# Mutating a minibinder against human NEURL4

Target, from human Neuralized-like protein 4 (NEURL4): TLEFLENHGKNILLSNGNRTATRVASYNQGIVVINQPLVPQLLVQVRIDFLNRQWTSSLVLGVITCAPERLNFPASACALKRAAWLLRGRGVFHNGLKICEKFGPNLDTCPEGTILGLRLDSSGGLHLHVNGVDQGVAVPDVPQPCHALVDLYGQCEQVTIVNP

Starting minibinder, 96 residues: DELERKIEEIIYRAFELVEKGELEEALELIVEAIRLAVENKDKDLLVWAIYIIANIAQELGDPELLEKVLELAEEAYELTKDPEIKWLIEYLEKDL

This is the structural model for those sequences.
Amino acid sequence: TLEFLENHGKNILLSNGNRTATRVASYNQGIVVINQPLVPQLLVQVRIDFLNRQWTSSLVLGVITCAPERLNFPASACALKRAAWLLRGRGVFHNGLKICEKFGPNLDTCPEGTILGLRLDSSGGLHLHVNGVDQGVAVPDVPQPCHALVDLYGQCEQVTIVNP
Amino acid sequence: DELERKIEEIIYRAFELVEKGELEEALELIVEAIRLAVENKDKDLLVWAIYIIANIAQELGDPELLEKVLELAEEAYELTKDPEIKWLIEYLEKDL
């Protein structure tokens, strides 16, 4: 069963059998990781439950390719120094380097109720799904194993893992 | 340890400046961070700093700077043997 790992950002409270993550303070320290690595048959989906529009930036979505159980998380996903492939706003980033200027919808404008999904294709391509619709390959060849990551940043205060 | 934290803070500050569009100031900071990381023999911070200077060079669109960053990345690879630097070199070479 998909759950968020107990190792998470310090402002996160897990509930609903560790399937719901809530950022309970500040605007950061909200990194959560899915407990199973991505495989081609697995679509990991989260629903945006609560947003606080006083912030201009919202959640970051992506994968890490290092072992997540003992990882020391920075304050935000954008400060992950290695082994990170991130979707932020409309951009795709690897370890702080912008590798794609525009991909998919702008995550900063996704409303409450949006369901965001990540999966690998058979070639190791990382796909973003939005409300069940495949947005295509964000990253063409992600090293495996990798784990899905959500940073409940800024606007995003709560997400819940949902079944496809 | 204290120097390692200082280097890390400089790199993160440079990243924040890039996010604000203050590219020239970010460049000045990241060059200093690279120098300190090399002197301190901090391989992990060197790798991260090289990624950040590559991003800055890309955002500035300066081909001369991109060539210098590629040279720095090649030197960093010799110092660290980190496969993430090898990935970066291959990425940068596509644009040169």

The site on the target combines a helical patch at C78 and A79, strand residues including W85, H94, L97 and I99, and the positively charged K81, R82, R88 and K98. The binder faces it with helices 1, 3 and 5, which present aromatic and acidic side chains. All structures and binding effects described here are computed, not measured.

## Mutant 1: E19D, W48Y

Binder E19 forms a salt bridge with target R88, and binder W48 rests against target A79 and K81. What happens when both shrink but keep their chemical character?

Prediction: Computed binding holds level, so the starting design remains the running best. D19 keeps the bridge, while Y48 touches only target K81. Binder E8 also stops packing against that lysine, and binder E84 loses its bridge to target R82. A smaller aromatic ring seems tolerable here.

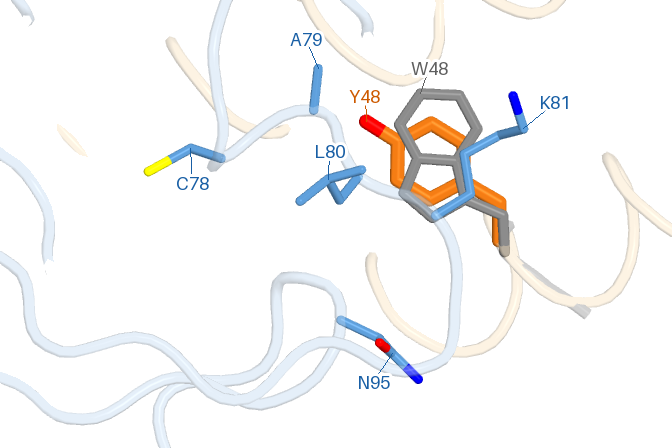
W48Y, with the old side chain gray, the new one orange, and target residues including A79 and K81 blue. The close-ups each come from a single predicted structure, whose polar contacts are dashed; some don't hold up in repeat predictions, and the text doesn't count them.

## Mutant 2: E19D, K43E, E84D

Binder E19 pairs with target R88, while binder K43 has no lasting contact. Binder E84 bridges to target R82 and hydrogen-bonds to H94, N95 and the A83 backbone. How do two shorter acids and a charge reversal fare?

Prediction: The modelled interaction is about the same, and the mutations are dropped. D19 and D84 keep their bridges, but D84 loses the hydrogen bonds. New contacts from binder Y12 to target S76 and binder F15 to target G96 may compensate.

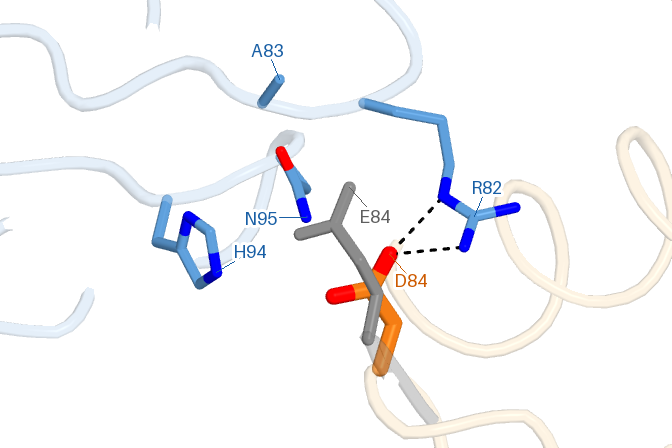
E84D beside target R82, A83, H94 and N95.

## Mutant 3: F15L, E19D, K43E

In binder helix 1, F15 lies against target C78 and E19 pairs with target R88. What if F15L joins E19D and the reversal at the noncontacting K43?

Prediction: Computed binding goes down, and the mutant is discarded. Neither L15 nor D19 holds a contact, and binder I52 leaves target G96. Since the other two mutations were tolerated in mutant 2, losing the phenyl ring is the likely cause.

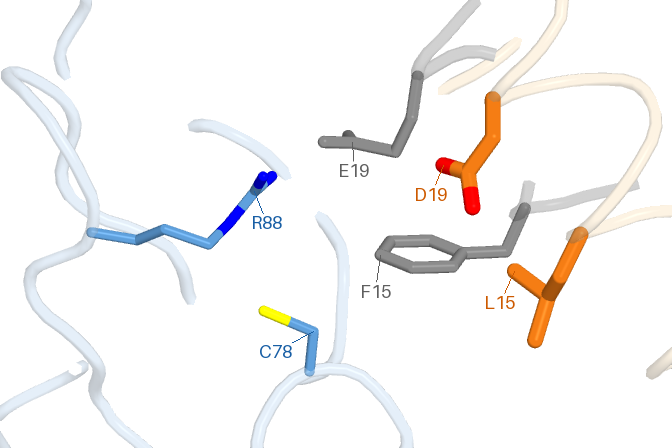
F15L and E19D with target C78 and R88.

## Mutant 4: Y12L, E19D, T80E, K81D

Binder Y12 touches target A79, and E19 pairs with target R88. The binder's own T80 and K81 occupy a loop with no stable target contact. What comes of trimming the first two and making the loop acidic?

Prediction: The modelled interaction gets much stronger, making this the running best. L12 and D19 retain their partners, and binder F15 now also reaches target R88, F93 and G96, although binder E84 loses its bridge to target R82. Broader packing and extra negative charge toward a basic site could both help, but this mutant cannot separate the causes.

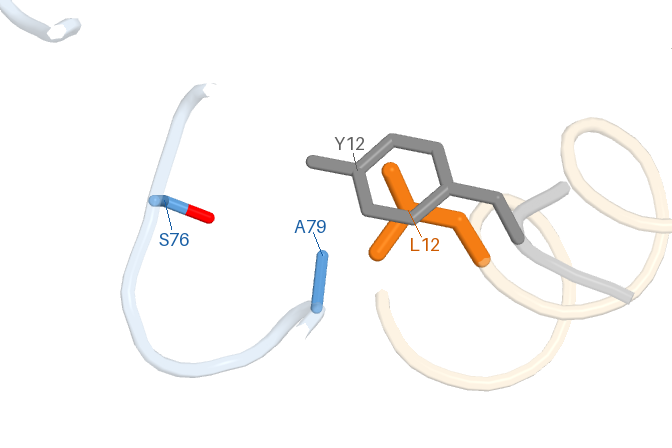
Y12L near target S76 and A79.

## Mutant 5: K43E

K43, in binder helix 3, has no regular partner on the target. Does reversing its charge alone matter?

Prediction: Computed binding hardly moves, and K43 stays. E43 finds no partner either, suggesting that added negative charge does not help everywhere.

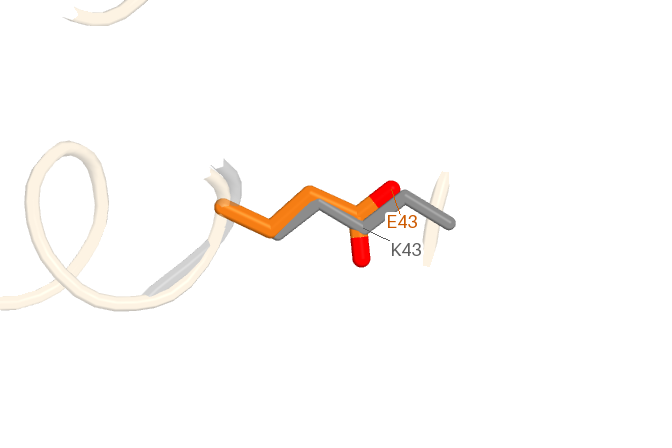
K43E, with no target residue near enough to draw.

## Mutant 6: L79R, E80T

Neither L79 in binder helix 4 nor the neighboring E80 engages the target. What follows when one becomes arginine and the other reverts to threonine?

Prediction: The pair comes out far behind in the prediction and is dropped. Neither new residue contacts the target, yet binder F15 loses target R88 and F93, and binder W48 loses target A79. The effect appears indirect, perhaps through disturbed helix packing or a less negative binder.

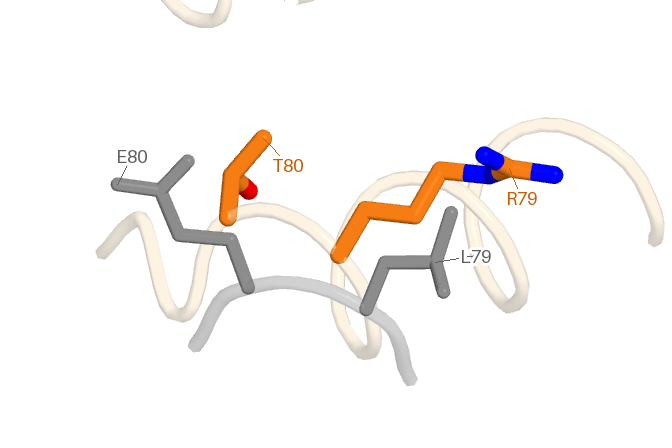
L79R and E80T, with no target residue within drawing range.

## Mutant 7: W48Q, Y91M

Binder W48 covers target A79 and K81, while binder Y91 sits against target L97 and I99. Can flexible side chains stand in for these rings?

Prediction: Computed binding goes down sharply, leaving the running best unchanged. The binder can no longer be placed reliably, so its new contacts are unknown. Lost aromatic packing is a plausible reason, though either mutation could be responsible.

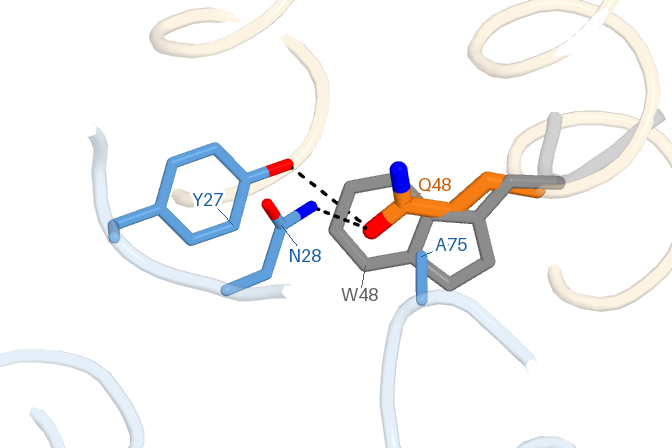
W48Q, with the old binder laid onto the new pose, near target Y27, N28 and A75.

## Mutant 8: D44E, L96R

Binder D44 forms a salt bridge with target R82, while the binder's last residue, L96, makes no persistent contact. What do a longer acid and a terminal arginine do?

Prediction: The mutant comes out slightly ahead in the prediction and becomes the running best. E44 trades the bridge for packing against target K81 and R82, and binder W87 gains target L97. R96 stays unengaged, so the longer acid is the likelier contributor, though it is not tested alone.

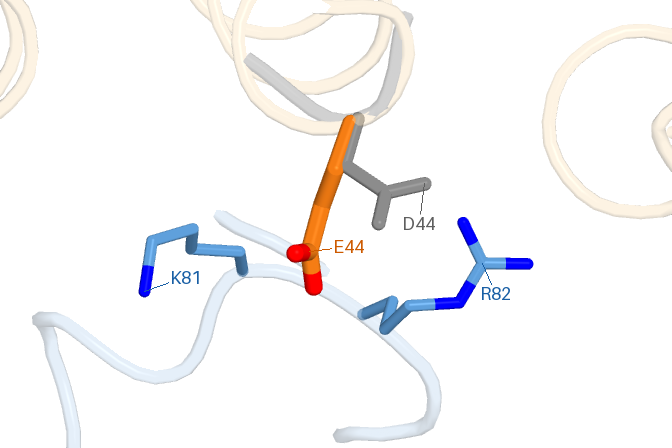
D44E beside target K81 and R82.

## Mutant 9: E8Q, Q58M

Binder E8 bridges to target K81, and binder Q58 hydrogen-bonds to the backbone of target K98. What if the first loses its charge and the second its amide?

Prediction: The modelled interaction gets much weaker, and neither mutation is kept. Q8 only grazes target K81, M58 scarcely reaches target L97, and binder F15 loses target F93. Two polar links seem to be given up for little in return, with their separate costs unknown.

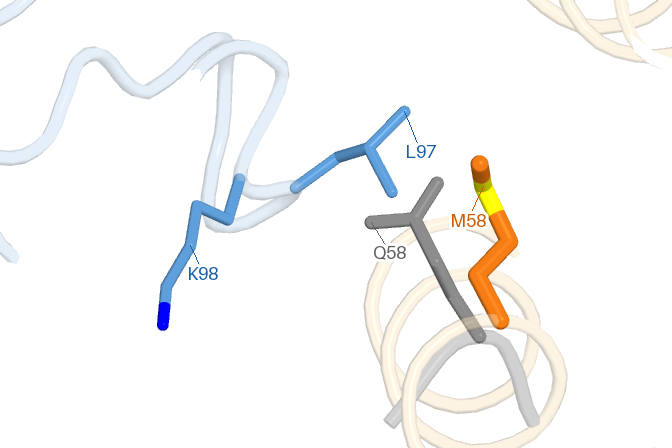
Q58M next to target L97 and K98.

## Mutant 10: L12Y, V18S, E80T

Binder L12 touches target A79, whereas binder V18 and E80 have no settled contact. How do two reversions and a new serine combine?

Prediction: Computed binding is roughly unchanged, so the running best stands. Y12 reaches target C78 as well as A79, but binder F15 loses target R88, F93 and G96. The gain and losses may cancel.

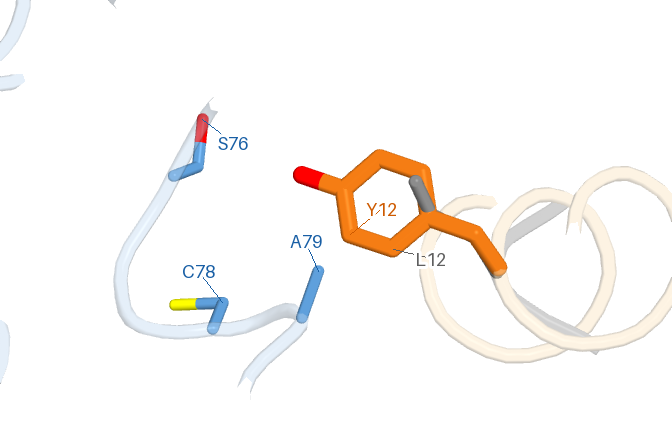
L12Y with target S76, C78 and A79.

## Mutant 11: K86R

K86, in binder helix 5, has no consistent target contact. Does a different positive side chain make a difference?

Prediction: The mutant comes out about even in the prediction and is not adopted. R86 keeps the charge and likewise makes no contact, which probably explains the tie.

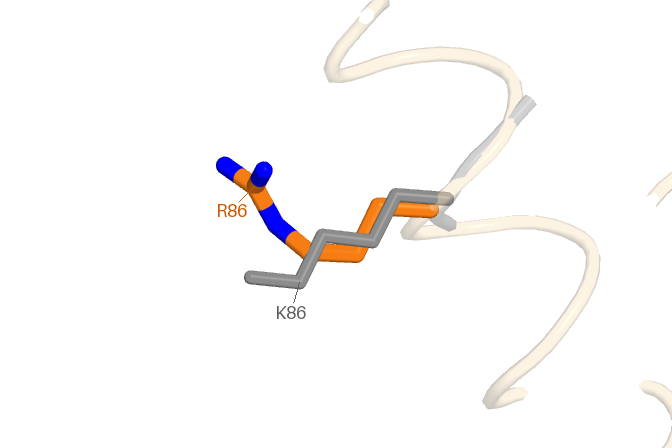
K86R, with no target residue close enough to show.

## Mutant 12: L12Y

Binder L12 still rests on target A79. What does tyrosine do here without accompanying mutations?

Prediction: L12Y is predicted to boost binding slightly and joins the running best. The ring spans target C78 and A79, and binder F15 keeps its wider contacts, although binder W87 loses target L97. The larger surface probably helps, which suggests that mutant 4 owed its gain to mutations other than Y12L.

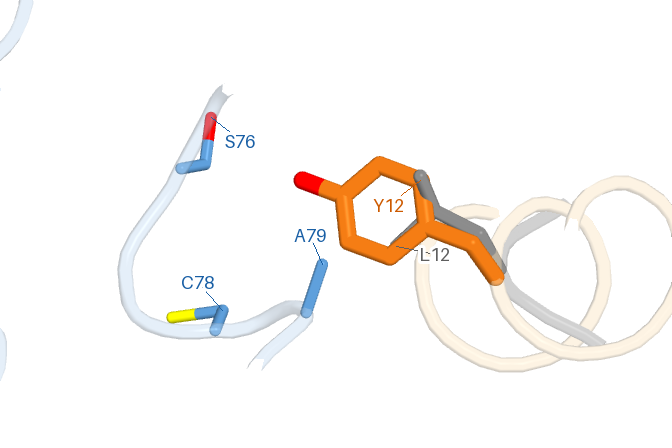
L12Y as a single mutation, beside target S76, C78 and A79.

## Mutant 13: Q58Y

Binder Q58 hydrogen-bonds to the backbone of target K98. How does an aromatic ring fare in its place?

Prediction: The modelled interaction stays about as strong, and Q58 is retained. Y58 gives up the bond but lies against target L97. Packing can apparently offset that loss, whereas methionine in mutant 9 offered very little.

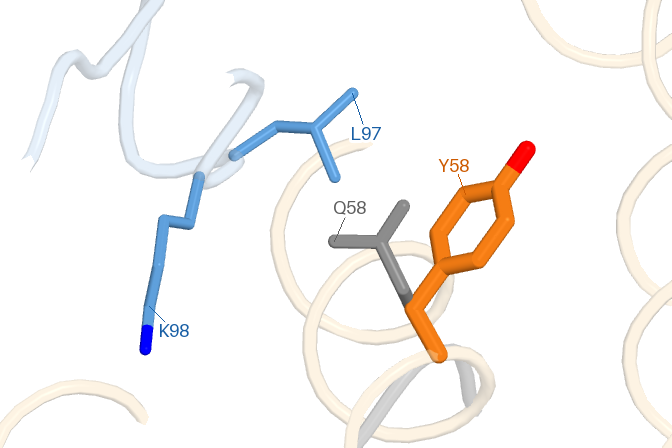
Q58Y near target L97 and K98.

## Mutant 14: W48Q, E84L

Binder W48 contacts target A79 and K81. Binder E84 lies along target R82 and hydrogen-bonds to H94, N95 and the A83 backbone. What if the ring becomes an amide and the acid turns hydrophobic?

Prediction: The pair is predicted to diminish binding greatly and is rejected. The binder's placement is too uncertain to assign contacts. W48Q also appears in mutant 7, which casts suspicion on it, but it is never tested alone.

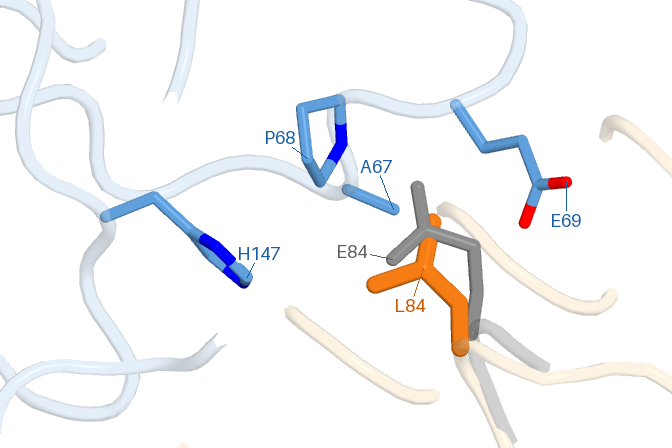
E84L, with the old binder laid onto the new pose, near target A67, P68, E69 and H147.

## The final design

Mutant 12 is the overall best, far ahead of the start in the prediction. It carries E19D, D44E, T80E, K81D and L96R, with Y12 restored, and its interface is modelled with confidence.

Final sequence: DELERKIEEIIYRAFELVDKGELEEALELIVEAIRLAVENKDKELLVWAIYIIANIAQELGDPELLEKVLELAEEAYELEDDPEIKWLIEYLEKDR

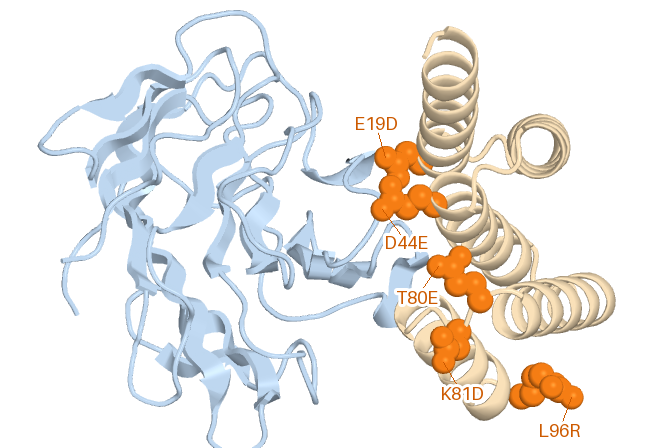
The final complex, with the target pale blue, the binder pale orange, and side chains that differ from the start as orange spheres.

## What this target wants from a binder

The predictions favor aromatic packing around target C78 and A79, supplied by binder Y12, F15 and W48, with F15 extending to target R88, F93 and G96. Leucine at binder position 12 costs little, and tyrosine at 48 appears tolerable. Binder Y51, W87 and Y91 cover the target strands, and binder N55 bonds to the backbone of target G96 and K98, though none of these four is varied alone.

The favored designs also set acids against the basic rim: binder E8 meets target K81, D19 meets R88, E59 meets K98, and E44, D82 and E84 surround R82. An acidic loop at binder positions 80 and 81 accompanies the largest predicted gain, while position 58 accepts either a hydrogen-bonding glutamine or a packing tyrosine.

The predictions argue against removing the rings at binder positions 15 and 48, and against pairing E8Q with Q58M or L79R with E80T. These warnings all come from combined mutations, and the last suggests that residues outside the interface also need care.